Tuning a minibinder against a FliG domain-containing protein

The target is a protein from Rhodospirillales, annotated as containing the C-terminal domain of the flagellar motor switch protein FliG. Its binding site combines a leucine-rich helix, the strands beside it, the loop that follows it and a helical patch from near the end of the chain.

Target sequence: MKISVGRTEKGAISIAFGETKVELNMAETKTLLLELTKVLLPGAAAAKKPADRASVLVKKFRTANDVGIQKLLRVADHDDLVALLKFGENDTQLTGKIYGNMSEKSRKIFVEDLSYRFKDNISDDDLGAAVTRLAVTTRQLEDDGSLVYAES

The starting design is a three-helix minibinder of 84 residues: SKEEERADFIEAALELRESIISLLNNDNPTEEEAEKVISSLSKFIKKLPKFTKDKKLIMLFKIFLKILKLYFKEMLRRQREKKQ

The two are predicted to dock like this:
Amino acid sequence: MKISVGRTEKGAISIAFGETKVELNMAETKTLLLELTKVLLPGAAAAKKPADRASVLVKKFRTANDVGIQKLLRVADHDDLVALLKFGENDTQLTGKIYGNMSEKSRKIFVEDLSYRFKDNISDDDLGAAVTRLAVTTRQLEDDGSLVYAES
Amino acid sequence: SKEEERADFIEAALELRESIISLLNNDNPTEEEAEKVISSLSKFIKKLPKFTKDKKLIMLFKIFLKILKLYFKEMLRRQREKKQ
């Protein structure tokens, strides 16, 4: 069966299944795309444990170029970065790389936030969400050449 | 290792899922934001044959990419019309 996709004159999306044709407005197309995303791409249940996923990012960041880390620090969510720094707080190569690319003012803010969080563990769900968002940003910076790593 | 490659592919899929959901829920995406996600999906689809022989699944991903491209092309066109 031939499946084809096009656009109508009024901007709707047209999908043909053989000789059967369906037109979707923009809202219907958004709904279809969300459903396809959920069916075609695995959710968190298929992923490794959050700690294992965080370890992969830590290993990458330890060897990253300084300019790439500086860009990461500008675009990444503050709380996500705090979560990763809490996870990797005993990794001096990580903390040295990250803090070495911050202003003194920014470093003090992160150190204060980390001190507050020493009493409470970060939940697996919060760590996993932080790592996923950081990984998206990291991949974008890798793809545009801004972020590079010394080890292959 | 092949297990590391499969794990990396699953991680890329999770990242892509989050990126697409975030992009679709953004009422006012930039062209650059849309192109980054579309490029990521395209790269993911290129890797699919390494991990599956299911030709129908690969076809569905290609159709998904085409619908996503057309959706954002029209959305960006409508944004430009509102600026007039």

The binder's first helix lies across the target's leucine-rich helix, loop and helical patch, while its third helix meets the leucine-rich helix and the strands. All structures and effects described here are a model's predictions, plausible but untested by experiment. Each round makes one or more swaps in the current lead, the best binder design so far.

Round 1 changes Ile10 to Val, Ala12 to Asp, Leu14 to Val and Glu15 to Ile in the binder's first helix. Ile10 rests on target Ala46, Ala12 grazes target Arg139, Leu14 covers target Gly43, and Glu15 lies on target Ala135 and Val136 while forming a salt bridge with Arg139. Together the swaps are predicted to boost binding, and this design becomes the current lead. Asp12 takes over the salt bridge, and Ile15 lies against target Ala135, Val136 and Arg139. Val14 fits along target Pro42, Gly43 and Ala44, and Val10 stays on target Ala46. Covering a nonpolar patch while keeping the charge pair may explain the gain, though no single swap can be credited.

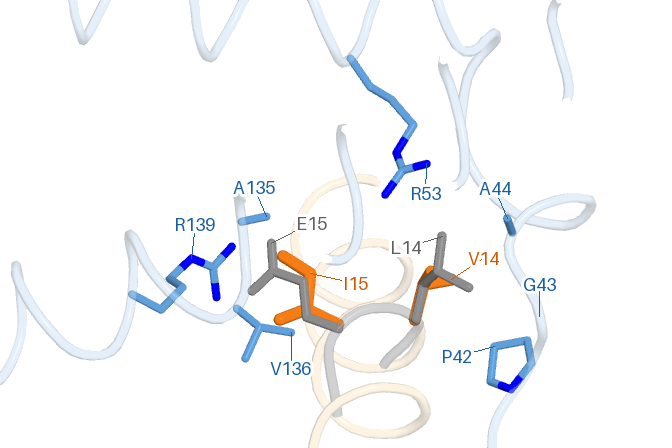
Leu14 to Val and Glu15 to Ile near target Pro42, Gly43, Ala135, Val136 and Arg139, with old side chains gray, new ones orange and target residues blue. These views use one predicted model apiece and draw its polar contacts as dashes; a bond that most other predictions lack is treated as absent in the text.

Round 2 swaps Ala13 to Gly, removing a methyl group that sits on target Pro42. The predicted effect is neutral, and the lead stands. Glycine only skims target Leu41 and Pro42, and binder Arg17 loses its hydrogen bond to the target backbone, so neither that bond nor the methyl group seems essential.

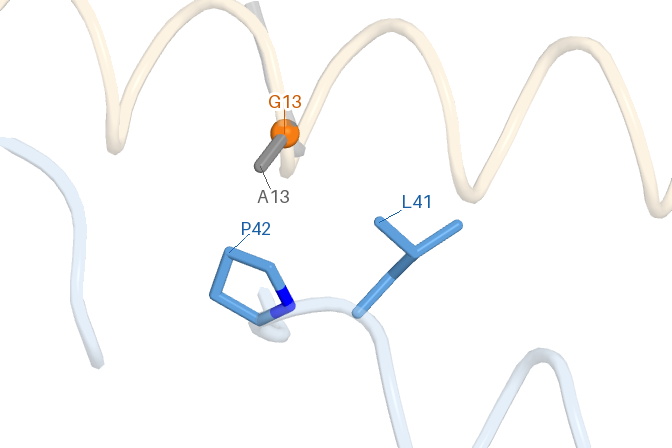
Ala13 to Gly beside target Leu41 and Pro42.

Round 3 combines Glu18 to Met, Ile21 to Met and Asn25 to Tyr in the first helix with Leu70 to Phe in the third. Glu18 touches target Thr132 and Val136, Ile21 meets target Leu34 and Thr37, Asn25 brushes target Lys30 and Leu34, and Leu70 covers target Gly6, Arg7 and Ile13. The set is predicted to diminish binding and is dropped. Both methionines keep the old partners and Tyr25 settles on target Leu34, while Phe70 trades target Arg7 and Ile13 for Val5. The ring may suit the strands less well, but its role is not isolated.

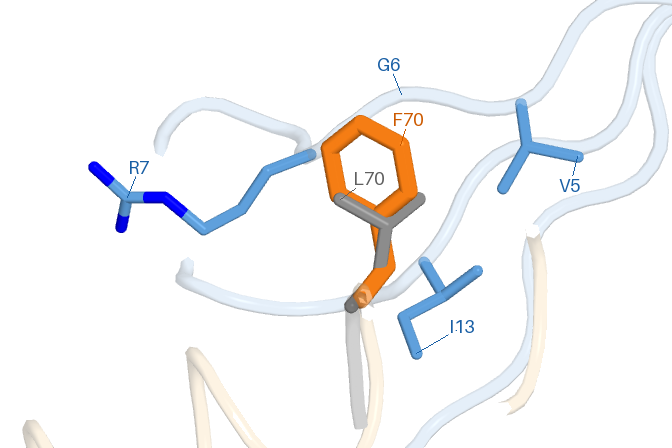
Leu70 to Phe against target Val5, Gly6, Arg7 and Ile13.

In round 4, Glu32 to Lys reverses a charge on the second helix, at a position with no lasting target contact. Predicted binding is essentially unchanged, and the swap is not kept. The lysine finds no partner either.

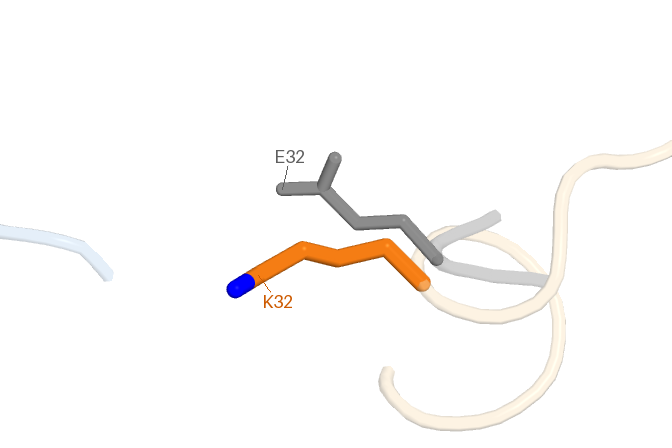
Glu32 to Lys, with no target residue near enough to show.

Round 5 changes Ile67 to His in the third helix, where isoleucine touches both target Val5 on a strand and target Leu33 on the leucine-rich helix. The predicted effect is strongly negative, so isoleucine stays. Histidine keeps both partners and adds target Ile15 and Thr29, while farther away binder Val10 and Glu11 lose target Ala46 and Arg53. A polar ring is probably costly to bury among these mostly hydrophobic groups, even though it touches more of them.

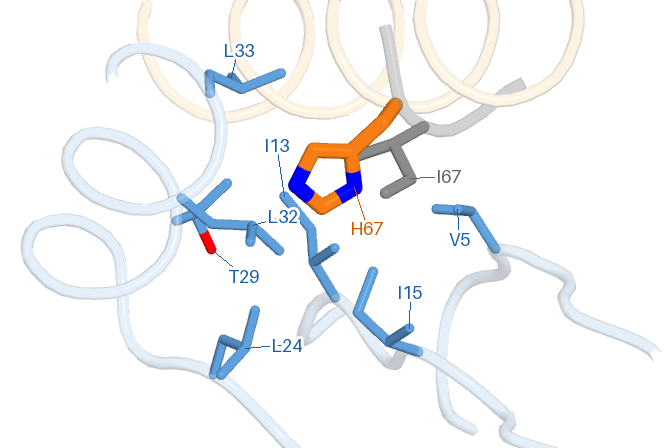
Ile67 to His among target Val5, Ile15, Thr29 and Leu33.

Round 6 tries Val10 to Leu, at the contact with target Ala46. This is predicted to diminish binding, and the lead keeps valine. Although larger, leucine only grazes target Pro42 and Ala46, and binder Ile15 loses target Arg139. Both valine and the original isoleucine sit against Ala46, which suggests that branching close to the backbone suits this spot.

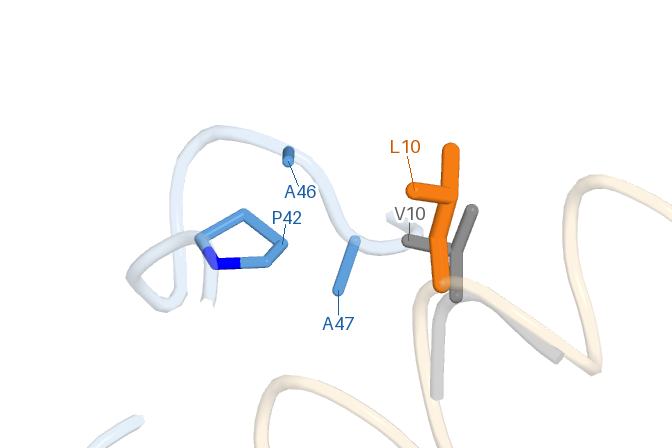
Val10 to Leu near target Pro42, Ala46 and Ala47.

Round 7 brings Arg17 to Trp, Phe64 to Leu, Ile67 to Leu and Glu74 to Gln. Arg17 runs along target Thr37, Lys38 and Leu41 through Gly43, hydrogen bonding to the Leu41 backbone. Phe64 covers target Leu33, Leu36, Thr37 and Leu40, Ile67 touches target Val5 and Leu33, and Glu74 pairs with target Arg7. The predicted effect is negative, and none is kept. Trp17 reaches farther along the loop but lacks the backbone bond, Leu64 retains only target Leu36 and Leu40, and Leu67 adds target Thr29 and Leu32. Gln74 reduces its salt bridge to a hydrogen bond, and binder Glu11 parts from target Arg53. The lost polar interactions may share the blame.

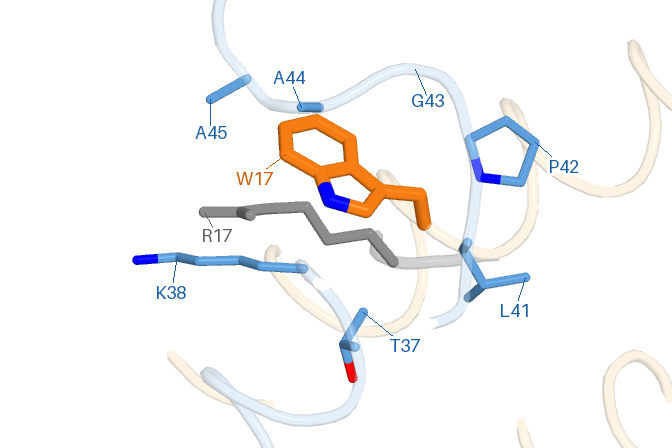
Arg17 to Trp along target Thr37, Lys38 and Leu41 through Ala45.

Round 8 changes Leu16 to Gln, Ile20 to Glu, Phe64 to Tyr and Tyr71 to Trp. Leu16 touches target Leu41, Ile20 touches target Thr37, Phe64 lies on the leucine-rich helix, and Tyr71 sits among target Met26, Thr29, Lys30 and Leu33. These swaps are predicted to diminish binding and are discarded. Both new rings keep the old partners, and Trp71 adds a hydrogen bond to the backbone of target Met26. However, Gln16 loses steady contact and Glu20 hardly reaches the target, so weaker nonpolar packing by the first helix is a plausible cause.

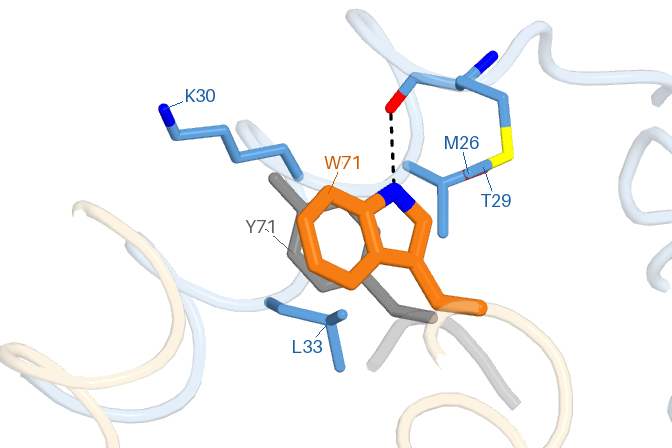
Tyr71 to Trp among target Met26, Thr29, Lys30 and Leu33.

Round 9 alters the third helix with Leu57 to Phe, Phe61 to Met, Ile63 to Asp and Phe64 to Leu. Leu57 skims target Leu40, Phe61 meets target Leu40 and Leu41, Ile63 touches target Ile3, and Phe64 reaches from target Leu33 to Leu40. The predicted effect is about neutral, leaving the lead as it is. Phe57 now rests on target Leu40, Met61 and Asp63 keep the old partners, and Leu64 gives up target Leu33 and Thr37. This stretch seems tolerant, although gains and losses could be cancelling.

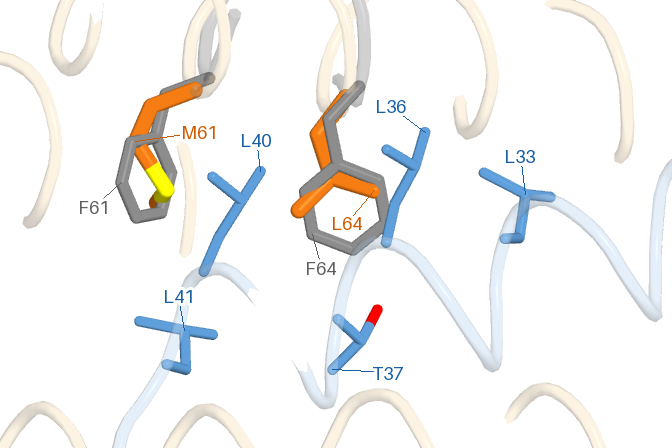
Phe64 to Leu and Phe61 to Met against target Leu33, Leu36, Thr37, Leu40 and Leu41.

In round 10, Glu35 to Asp shortens a second-helix side chain that has no stable target contact. Binding is expected to stay about the same, and the lead is retained. Aspartate likewise leaves the target alone.

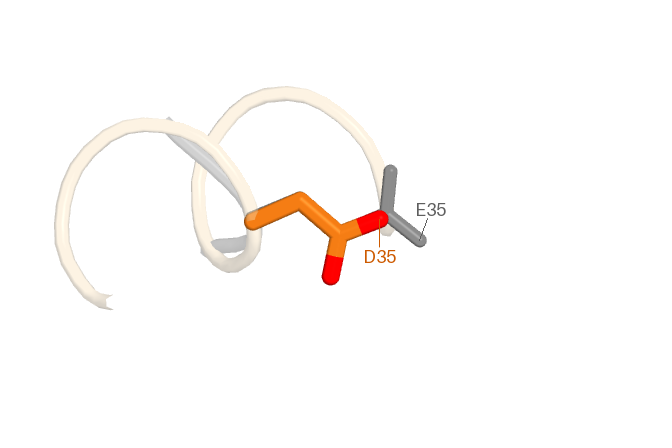
Glu35 to Asp, with no target residue close enough to draw.

Round 11 swaps Asp12 to Glu, lengthening the acid that pairs with target Arg139. The predicted effect is negative, so aspartate remains. Glutamate carries the same charge, yet it only brushes the arginine and the salt bridge disappears. The pairing apparently depends on length as well as charge.

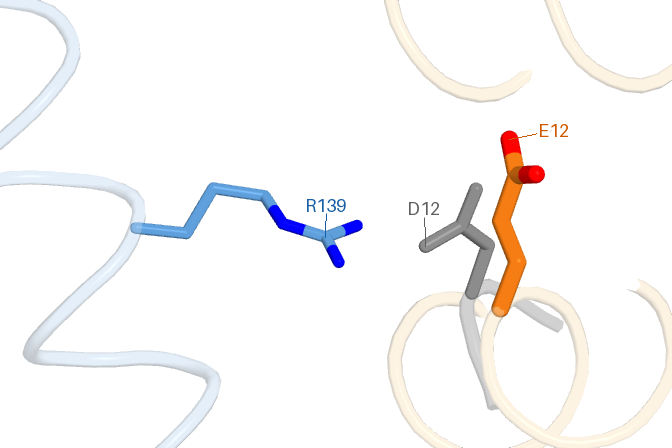
Asp12 to Glu beside target Arg139.

Round 12 joins Phe44 to Ile in the second helix with Leu68 to Phe, Glu74 to Gly and Arg78 to Glu in the third. Phe44 touches target Leu41, Leu68 touches target Leu33, and Arg78 leans on target Met26. Glu74 pairs with target Arg7 and meets target Gly11 and Met26. The combination is predicted to diminish binding and is set aside. Phe68 holds its contact, but Ile44 and Glu78 disengage and Gly74 scarcely touches the target. The cost probably reflects some mix of lost packing and the missing salt bridge.

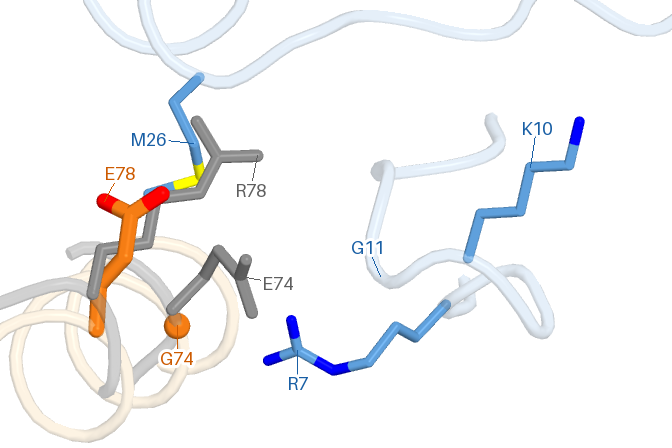
Glu74 to Gly and Arg78 to Glu near target Arg7, Lys10, Gly11 and Met26.

Round 13 changes Ser22 to Gln, at a first-helix position with no lasting target contact. The swap is predicted to boost binding greatly, and it joins the round 1 swaps in the current lead. Glutamine makes only glancing contact with target Arg133 and Val136, while binder Arg17 slips off target Thr37. A longer reach toward the helical patch may help, but the contacts do not explain so large a gain.

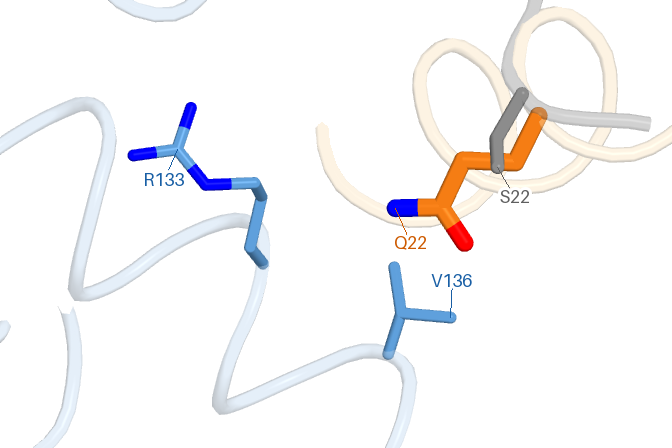
Ser22 to Gln near target Arg133 and Val136.

Round 14 applies Glu11 to Asp, Asp12 to Glu, Ile15 to Pro and Arg17 to Asn. Glu11 and Asp12 form salt bridges with target Arg53 and Arg139 respectively, Ile15 covers the helical patch, and Arg17 follows target Lys38 and the loop. The predicted effect is strongly negative, and the lead is unchanged. Asp11, Glu12 and Pro15 all lose steady contact, though Asn17 keeps the bond to the target Leu41 backbone. Proline may distort the first helix, compounding the loss of the salt bridges.

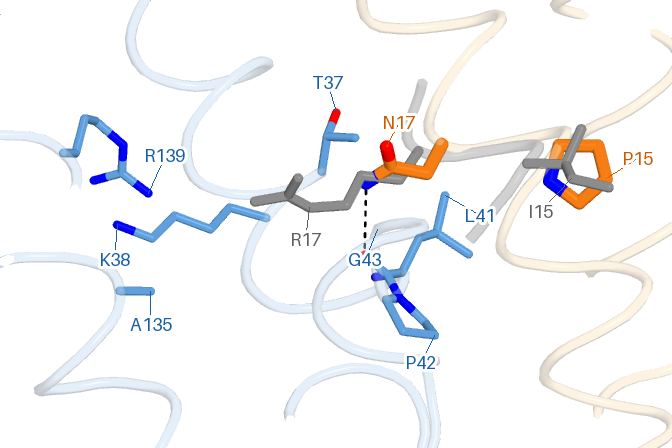
Arg17 to Asn and Ile15 to Pro near target Thr37, Leu41, Pro42, Ala135 and Arg139.

Round 15 tries Ala7 to Met, Arg17 to His, Ile63 to Leu and Tyr71 to His. Ala7 grazes target Lys48, Arg17 follows target Lys38 and the loop, Ile63 meets target Ile3, and Tyr71 spans target Met26 to Leu33. The swaps are predicted to diminish binding and are not carried forward. Met7 settles on target Lys48, and Leu63 and His71 keep the old partners. His17 retains the backbone bond and gains target Thr37, but leaves target Lys38, Pro42 and Gly43. Reduced coverage of the loop is one possible cause.

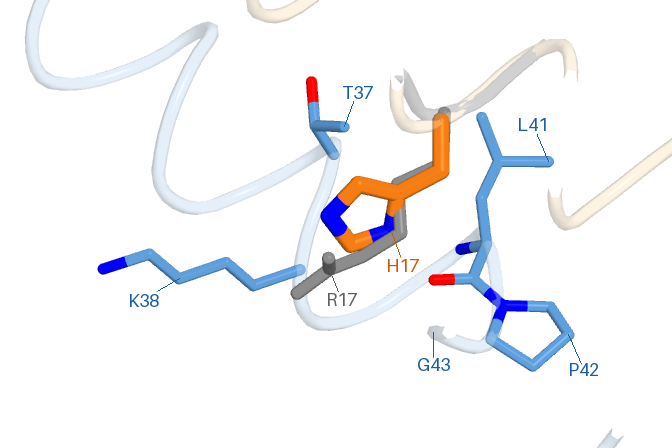
Arg17 to His beside target Thr37, Lys38, Leu41, Pro42 and Gly43.

Round 16 combines Asp12 to Gln, Leu24 to Asn, Ile67 to Phe and Tyr71 to Asp. Asp12 pairs with target Arg139, while Leu24, Ile67 and Tyr71 all touch target Leu33 and residues around it. This set is predicted to diminish binding sharply and is rejected. Gln12 forms no salt bridge, Asn24 keeps only target Lys30, and Phe67 lies on target Val5, Ile13 and Thr29. Asp71 gains a salt bridge with target Lys30, but none of the new residues covers Leu33. The new charge pair probably cannot repay the combined losses.

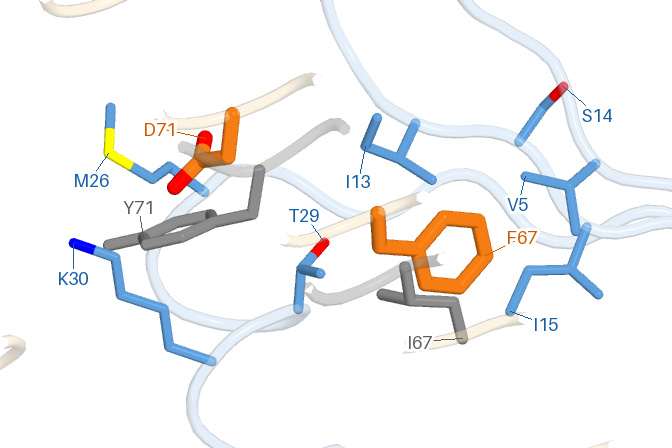
Ile67 to Phe and Tyr71 to Asp near target Val5, Ile13, Met26, Thr29 and Lys30.

Round 17 makes the single swap Phe64 to Tyr, on the ring that covers target Leu33, Leu36, Thr37 and Leu40. The predicted effect is neutral, and phenylalanine stays. Tyrosine keeps those contacts and adds a hydrogen bond to target Thr37, which may only offset the cost of taking its hydroxyl out of water. This suggests that the predicted loss in round 8 owes more to the other swaps.

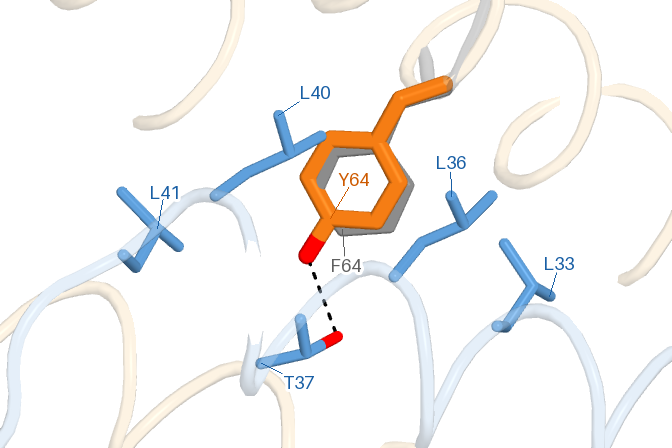
Phe64 to Tyr against target Leu33, Leu36, Thr37 and Leu40.

The best design overall is the lead from round 13, which is predicted to bind far better than the start, with a confidently modelled interface. It carries Ile10 to Val, Ala12 to Asp, Leu14 to Val, Glu15 to Ile and Ser22 to Gln.

Final sequence: SKEEERADFVEDAVILRESIIQLLNNDNPTEEEAEKVISSLSKFIKKLPKFTKDKKLIMLFKIFLKILKLYFKEMLRRQREKKQ

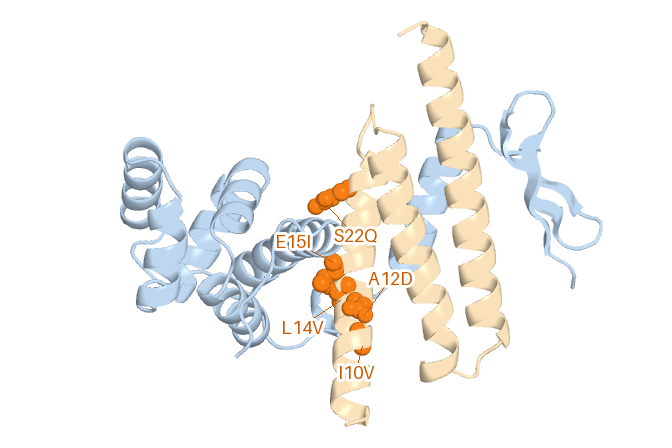
The final complex, with the target pale blue, the binder pale orange and side chains that differ from the start shown as orange spheres.

Against this target, the predictions favor a first helix that engages both the helical patch and the loop. Single swaps give the clearest support to glutamine at binder position 22, aspartate at 12 for the salt bridge with target Arg139, and valine over leucine at 10. Grouped swaps point less firmly to nonpolar side chains at 14, 15, 16 and 20, glutamate at 11 facing target Arg53, and a long arginine at 17 along the loop.

The predictions also favor hydrophobic cover around target Leu33, most clearly from binder Ile67, probably helped by Leu24 and Tyr71. Binder position 64 accepts phenylalanine or tyrosine, and the swaps tried at 13, 32 and 35 make little difference. The choices to avoid are histidine at 67, a longer acid at 12 and, with less certainty, proline in the first helix or polar replacements for the nonpolar side chains at 16, 20 and 24.